Student: What is the starting design, and how does it sit on its target?

Target, an esterase from Sutterellaceae, possibly a single domain: MVLMYLHGFRSSPDSNKGQVMREALGEKFTFLAPDLNASPLAVQKILLETVKDINPSQLCLAGSSLGGFYATWLAEKIGCRAILFNPATEPWCVINDYLGVQPIANTGRTIEVKPEFADQVKSMHCETIHPERYLVFLSTADEVLDWHKAQKKYCACRQILLPANTHEITDFEQCLSEIEHFAAAN

Starting minibinder: MPHPDVRYTPRLERDAQGRPHLVNINRSKRTGELIVITRVEAAALTPDDRAYLAETYEENARRSR

This is the structural model for those sequences.
Amino acid sequence: MVLMYLHGFRSSPDSNKGQVMREALGEKFTFLAPDLNASPLAVQKILLETVKDINPSQLCLAGSSLGGFYATWLAEKIGCRAILFNPATEPWCVINDYLGVQPIANTGRTIEVKPEFADQVKSMHCETIHPERYLVFLSTADEVLDWHKAQKKYCACRQILLPANTHEITDFEQCLSEIEHFAAAN
Amino acid sequence: MPHPDVRYTPRLERDAQGRPHLVNINRSKRTGELIVITRVEAAALTPDDRAYLAETYEENARRSR
Repeated sequence: MVLMYLHGFRSSPDSNKGQVMREALGEKFTFLAPDLNASPLAVQKILLETVKDINPSQLCLAGSSLGGFYATWLAEKIGCRAILFNPATEPWCVINDYLGVQPIANTGRTIEVKPEFADQVKSMHCETIHPERYLVFLSTADEVLDWHKAQKKYCACRQILLPANTHEITDFEQCLSEIEHFAAAN
Repeated sequence: MPHPDVRYTPRLERDAQGRPHLVNINRSKRTGELIVITRVEAAALTPDDRAYLAETYEENARRSR
């Protein structure tokens, strides 16, 4: 069983969510966390290469924010399960607000957001999804994304609302038992 | 965007302490199989979020009939 973390925009594999899941679940699952600080087309290649030899029935994705958008794309592409944390639903609508050089949190590195990224990420949009593949965590006080958009997109999926929680999901360890249960193909 | 093959059923349920929860039950229209039960304690939500979820669960039920 493989658990693969997809970090969000300007984040990294070593984000708090990545560190918590690796520490708590890395002995039960083969834990993967590719670096997705690249163009959306490069992310497609990275994701497909990372999972090319993994049976989708043995794979669960865990995507945060923009990583949740990518996790949905990959889950629809190959038929694996995905856990989503405050997923972005239409990132092409906002990505041009970040054009230029952007810092990658806590790494000292940068990513350059280019004008072509909006169309590239839009091309990965899944209008129709297979709702049984997803477990979706939604913070009702998300200050970055409007949680109502994800609530509507994923309304047929398993949803766990985190009342008054924020985009980063404070006390993320509270999610670990549901993550483990869903990822274990129960 | 309610899924066309899913029946949505809103409920108001009480836990062991008598606290009300907003609940939505999703079943396959084709098989009747339970897909998922979503629940959240009503008191943990702001009044606006409570109203939003109650209205959204009811709208999904109407659109999926």

Tutor: Every structure and binding effect here is computed, not measured. The binder has 65 residues, so higher numbers always belong to the target. Its strands lie against target residues Cys155 to Leu161, with Asn26 hydrogen-bonding to the backbone, and a loop covers Pro163. From the binder's helix, Tyr52 rests against the target's Trp147, His148, Gln151 and Lys152.

Student: Does p.Thr56Glu bind more tightly or more loosely than the starting design?

Tutor: Much more tightly, by prediction. The binder's helical Thr56 only grazes Gln151, whereas the longer, negatively charged glutamate forms a salt bridge with the target's Lys152. That pairing probably explains the gain, and this becomes the running best.

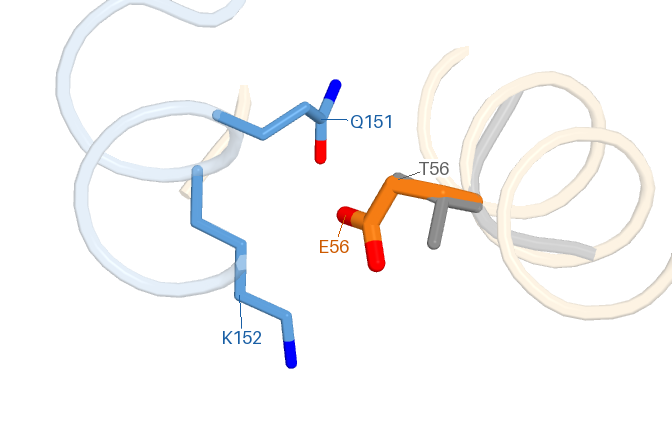
The p.Thr56Glu site, with the old side chain gray, the new one orange, and target residues Gln151 and Lys152 blue. The close-ups each come from a single predicted structure, whose polar contacts are dashed; the text goes by what most predictions agree on, which may be fewer bonds.

Student: Does p.Tyr52Trp improve complementarity at the interface?

Tutor: No, predicted binding worsens sharply. Tyrosine packs along the target helix and hydrogen-bonds to Gln151; with tryptophan, no reliable pose emerges. The larger ring may be hard to accommodate in this version of the binder.

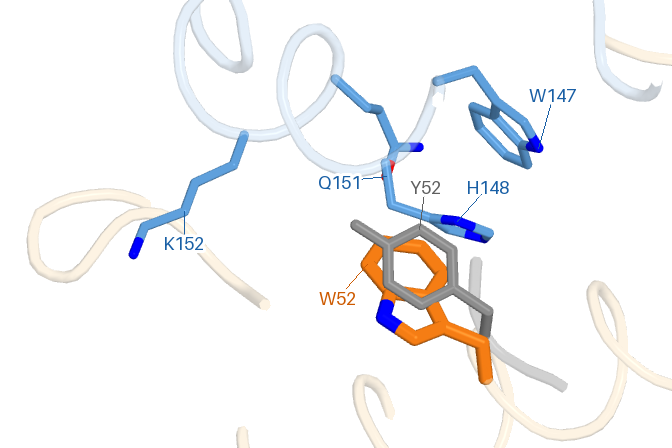
The p.Tyr52Trp site beside target Trp147, His148, Gln151 and Lys152.

Student: Does p.Ile35Lys/p.Ile37Arg/p.Glu56Lys improve affinity?

Tutor: No, predicted affinity drops steeply, and the placement becomes uncertain. The two strand isoleucines have little contact to lose, but Lys56 would put a positive charge where glutamate pairs with Lys152. Repulsion is plausible, though the three mutations cannot be separated.

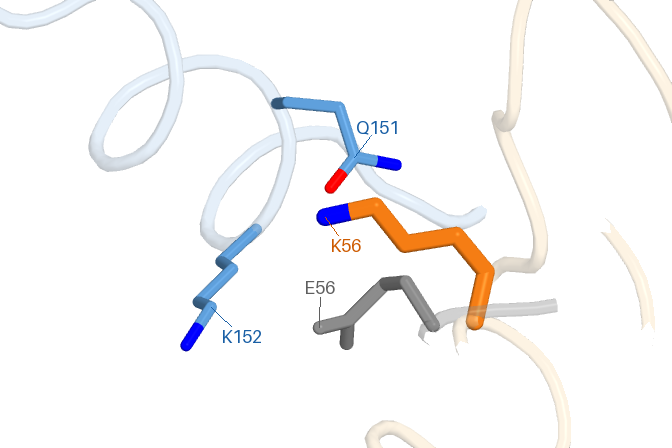
The p.Glu56Lys change laid onto the earlier pose, near target Gln151 and Lys152.

Student: Is complex formation favoured or disfavoured by p.Val36Ala?

Tutor: Strongly disfavoured in the model. Val36, on the binder's third strand, packs against the target's Arg158, and the alanine variant has no dependable pose. Trimming the side chain may remove support that this design needs.

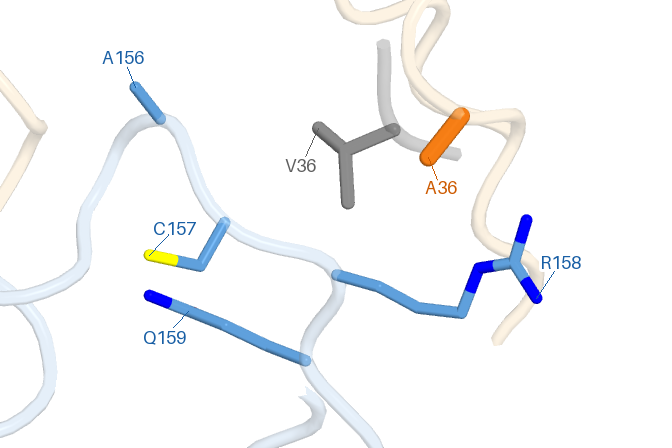
The p.Val36Ala change laid onto the earlier pose, beside target Ala156 to Gln159.

Student: Should p.Ser28Arg count as a gain-of-binding variant?

Tutor: No, predicted binding is about neutral. Ser28, on the second strand, has no lasting contact, while arginine reaches the target's Glu132 for a salt bridge. However, Thr38 loses its packing on Gln159 and Leu53 on Trp147, perhaps cancelling the benefit. The running best still carries only Glu56.

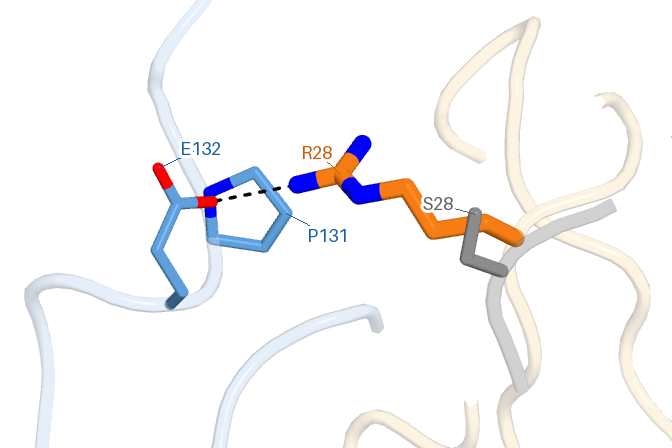
The p.Ser28Arg site near target Pro131 and Glu132.

Student: Is p.Tyr57Ile a help, a hindrance, or neither?

Tutor: A large predicted hindrance. The helix's Tyr57 brushes Gln151 and Leu161, and isoleucine keeps no steady contact, although Tyr52 gains a hydrogen bond to the His148 backbone. Such small changes do not explain so large a loss.

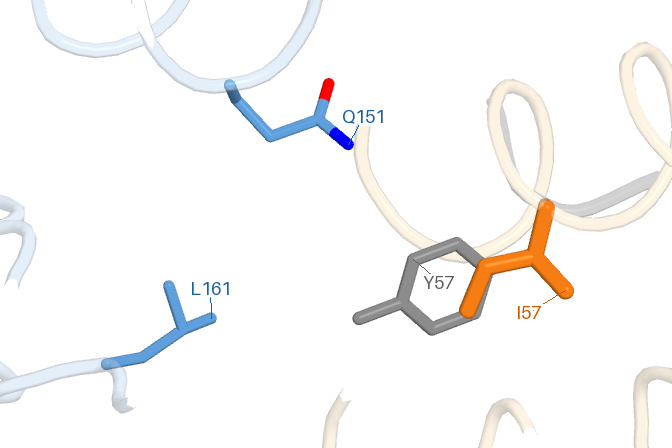
The p.Tyr57Ile site near target Gln151 and Leu161.

Student: Does p.Asn26Arg/p.Tyr52Phe/p.Glu56Thr bind more tightly or more loosely than the running best?

Tutor: More loosely, the prediction says. Arg26 gives up the hydrogen bond to the Cys155 backbone and only skims Glu132. Phe52 loses the Trp147 packing and, lacking a hydroxyl, the Gln151 bond. Thr56 bonds to Gln151 but forfeits the salt bridge. Strand contacts also shift, so no single cause stands out.

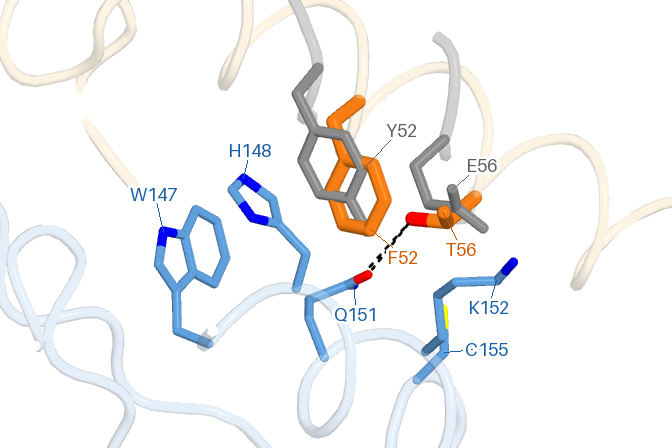
The p.Tyr52Phe/p.Glu56Thr sites with target Trp147, His148, Gln151, Lys152 and Cys155.

Student: Does p.Tyr8Lys/p.Ile37Ala/p.Leu45Phe make the surfaces fit better?

Tutor: No, modelled binding is far worse. In the loop, Phe45 adds Thr140 and Leu161 to leucine's Pro163 contact, and Ala37 gains a backbone hydrogen bond with Gln159. But the first strand's Tyr8 covers Cys155 and Ala156, which lysine abandons, and Val36 leaves Arg158. Those losses may outweigh the additions.

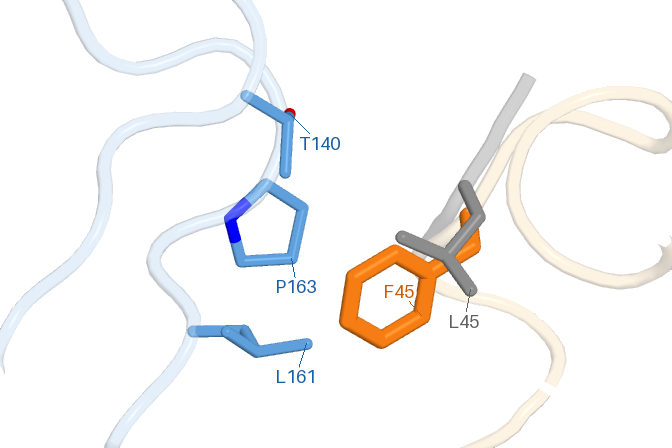
The p.Leu45Phe site with target Thr140, Leu161 and Pro163.

Student: Does affinity improve with p.Asp49Ser?

Tutor: No, computed affinity falls a long way. Asp49, on the binder's helix, lies against Trp147, and with serine the complex has no trustworthy arrangement. Aspartate's extra reach or its charge may matter here.

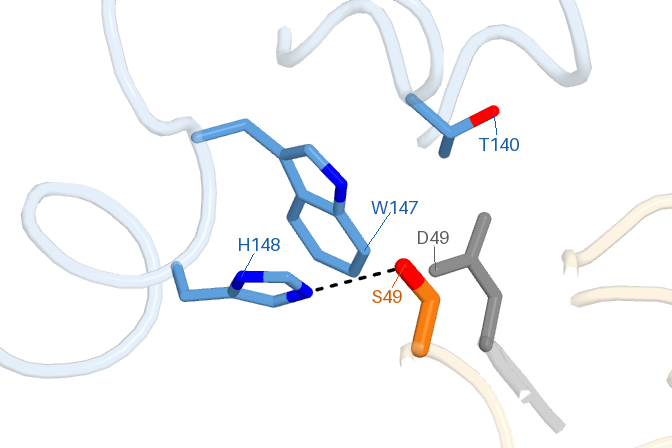
The p.Asp49Ser site near target Thr140, Trp147 and His148.

Student: Does p.Met1Glu/p.Tyr8Ala/p.Tyr52Leu favour or disfavour the complex?

Tutor: It is predicted to disfavour it heavily, leaving no clear pose. In the running best, Met1 hardly meets Lys152 and Cys155, but both tyrosines pack against the target. Removing two broad rings at once is a likely cause.

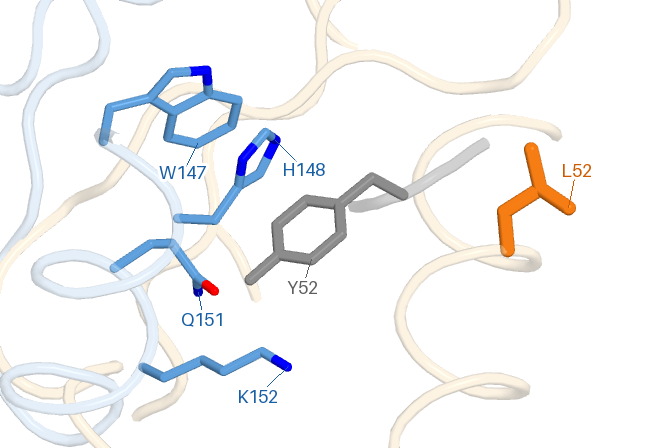
The p.Tyr52Leu change laid onto the earlier pose, with target Trp147, His148, Gln151 and Lys152.

Student: Is p.Tyr52Thr a gain-of-binding variant?

Tutor: No, it loses much of its predicted binding and has no settled placement. Threonine keeps a hydroxyl, but is probably too short to span the target helix as tyrosine does.

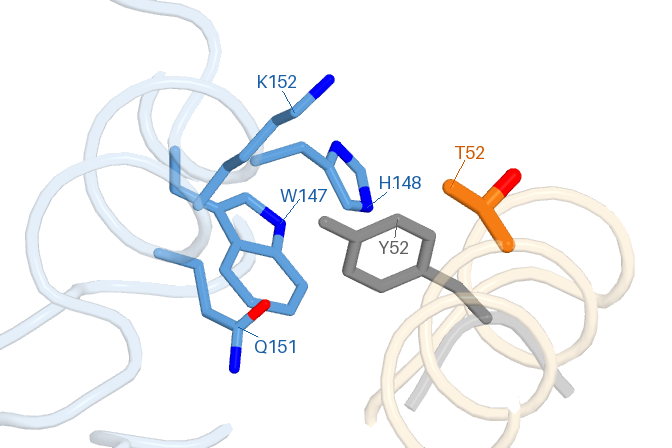
The p.Tyr52Thr site beside target Trp147, His148, Gln151 and Lys152.

Student: What is the verdict on p.Ile35Trp/p.Tyr52Arg/p.Leu53Tyr?

Tutor: A major hindrance in the model, with no credible pose. Ile35 only grazes Ala156, but Leu53 nestles against Trp147, Gln151 and Leu161, where tyrosine might crowd. Arg52 would also replace a ring with a positive charge near Lys152. Any of these could contribute.

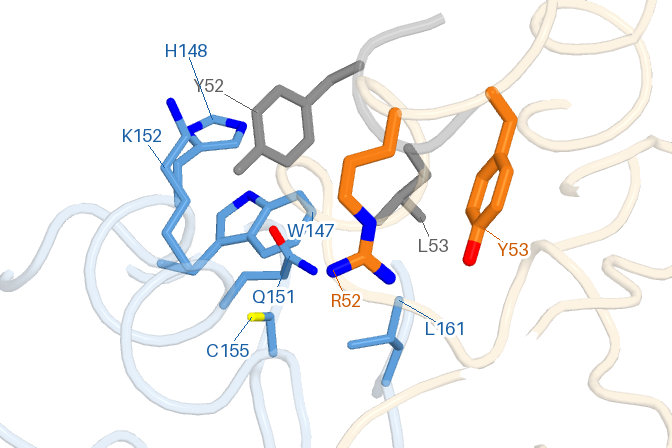
The p.Tyr52Arg/p.Leu53Tyr changes laid onto the earlier pose, near target Trp147, Gln151, Lys152 and Leu161.

Student: Is binding tighter or looser with p.Val36Ile/p.Thr38Val/p.Leu53Arg?

Tutor: Far looser, as computed, and the pose is unresolved. Ile36 adds bulk by Arg158, Val38 removes a hydroxyl by Gln159, and Arg53 brings charge to leucine's largely nonpolar patch. The last seems the harshest change, but this round does not isolate it.

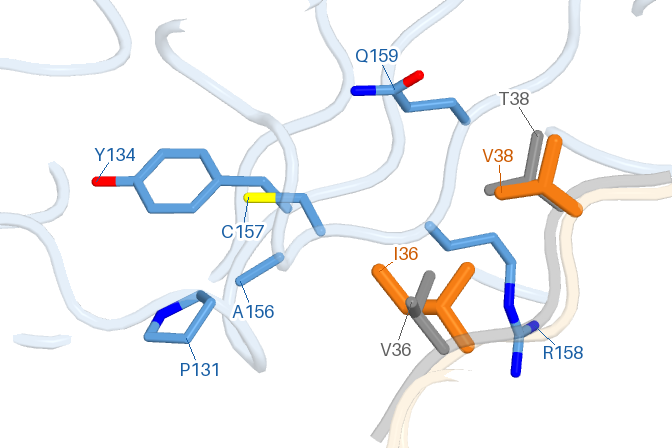
The p.Val36Ile/p.Thr38Val changes laid onto the earlier pose, near target Ala156 to Gln159.

Student: Does p.Ile35Ser/p.Tyr52His/p.Leu53His improve complementarity?

Tutor: No, predicted binding deteriorates greatly, without a convincing pose. Serine shortens a marginal strand contact, while the histidines put small polar rings where Tyr52 and Leu53 pack on Trp147 and Gln151. They may cover that surface poorly.

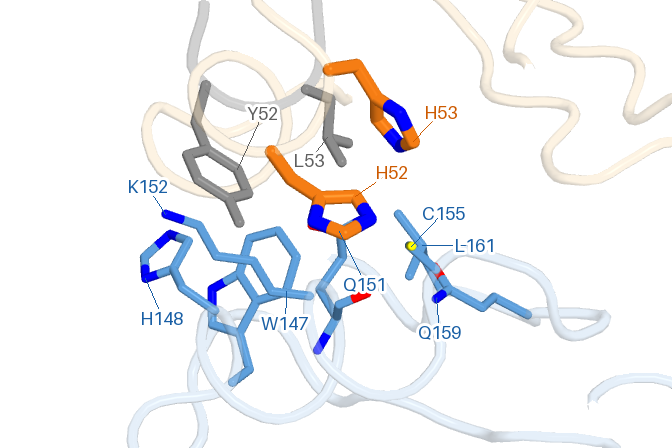
The p.Tyr52His/p.Leu53His changes laid onto the earlier pose, near target Trp147, His148, Gln151 and Leu161.

Student: Does p.Leu45Ile raise affinity?

Tutor: No, expected affinity drops markedly. Either side chain packs from the binder's loop onto Pro163, and Asp49 and Tyr52 even gain hydrogen bonds to His148. The contacts leave this loss unexplained.

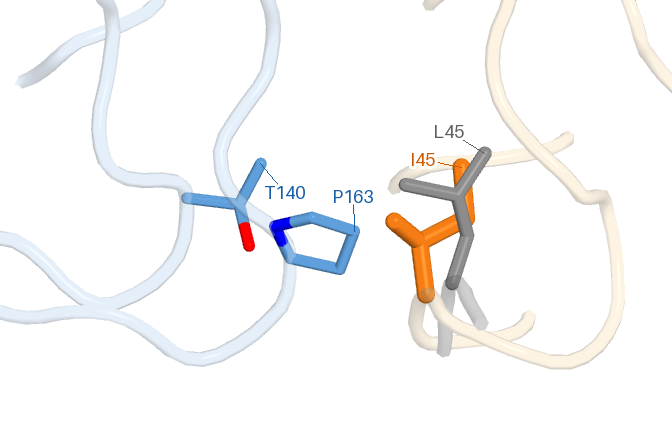
The p.Leu45Ile site near target Thr140 and Pro163.

Student: Is complex formation favoured or disfavoured by p.Ser28Arg/p.Val36Ala/p.Tyr52Trp?

Tutor: Strongly favoured in the prediction, making this the running best, with Glu56 retained. Arg28 forms the Glu132 salt bridge that serine lacks. Ala36 touches Cys157 as well as Arg158, and Trp52 keeps tyrosine's packing partners without its Gln151 hydrogen bond. Elsewhere, Ile35 meets Pro131, Thr38 bonds to the Gln159 backbone and Asp49 to His148, while Leu53 leaves Trp147.

Individually, Arg28 is neutral and the other two are very damaging, so the predicted gain belongs to the combination. Perhaps the smaller residue 36 lets the binder settle in a way that accommodates the larger ring.

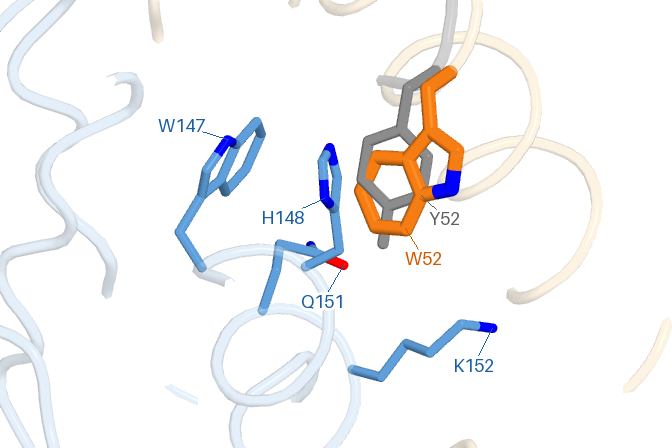
The p.Tyr52Trp site with target Trp147, His148, Gln151 and Lys152.

Student: Should p.Asn26Arg/p.Arg50Gln/p.Trp52Phe count as gaining binding?

Tutor: No, it loses binding in the model. Arg26 hydrogen-bonds to the backbone of Cys155 and Cys157 instead of Cys155 and Ala156. Neither residue at helix position 50 holds a contact, and Phe52 keeps tryptophan's partners with a smaller ring. Leu53 regains Trp147, but His3 loses its bond to the Ile129 backbone. That loss or the reduced ring area might contribute.

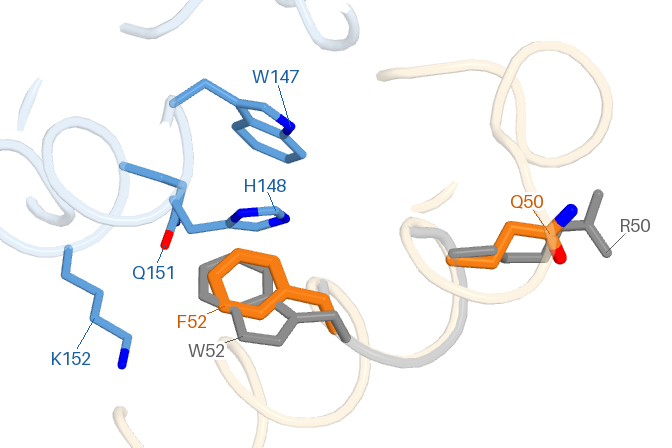
The p.Trp52Phe/p.Arg50Gln sites with target Trp147, His148, Gln151 and Lys152.

Student: Does p.His3Gln help, hinder, or neither?

Tutor: Neither, really, by prediction. In the binder's opening loop, glutamine preserves histidine's Ile129 backbone bond and Pro131 packing, and adds Ala156. Met1 gains a backbone bond with Lys152, while Asp49 loses its bond to His148. The exchange appears even, and His3 stays.

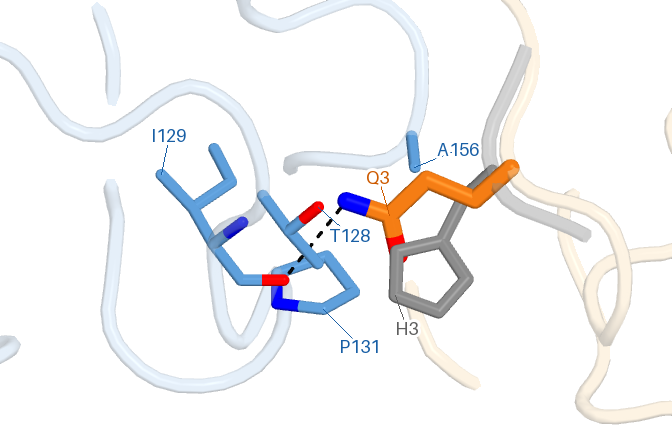
The p.His3Gln site with target Thr128, Ile129, Pro131 and Ala156.

Student: Which design is best overall?

Tutor: The one carrying p.Ser28Arg/p.Val36Ala/p.Tyr52Trp/p.Thr56Glu. Its interface is confidently modelled, and it is predicted to bind far better than the start.

Final sequence: MPHPDVRYTPRLERDAQGRPHLVNINRRKRTGELIAITRVEAAALTPDDRAWLAEEYEENARRSR

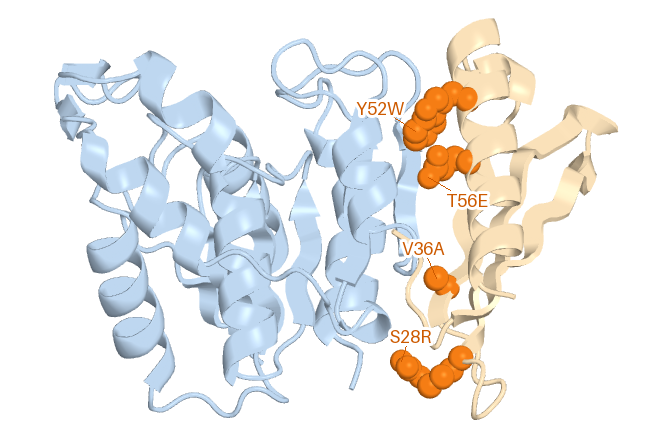
The whole final complex, with the target pale blue, the binder pale orange, and side chains that differ from the start as orange spheres.

Student: What does this target want from a binder?

Tutor: Against the target helix, the predictions favour a large aromatic at binder position 52, an acid at 56 to pair with Lys152, and Asp49 beside Trp147 and His148. Along the neighbouring loop and strand, they favour keeping Tyr8 over Cys155 and Ala156, Asn26 and Thr38 for backbone hydrogen bonds, and leucine at 45 on Pro163. Position 3 accepts histidine or glutamine.

Trp52 and Ala36 are favoured together with Arg28, which reaches Glu132, but neither is favoured alone. The predictions argue against threonine at 52, serine at 49, and isoleucine at 45 or 57. Other nonaromatic residues at 52, replacements for Leu53, arginine at 26 and lysine at 56 also look unpromising, though that evidence comes only from combined mutations.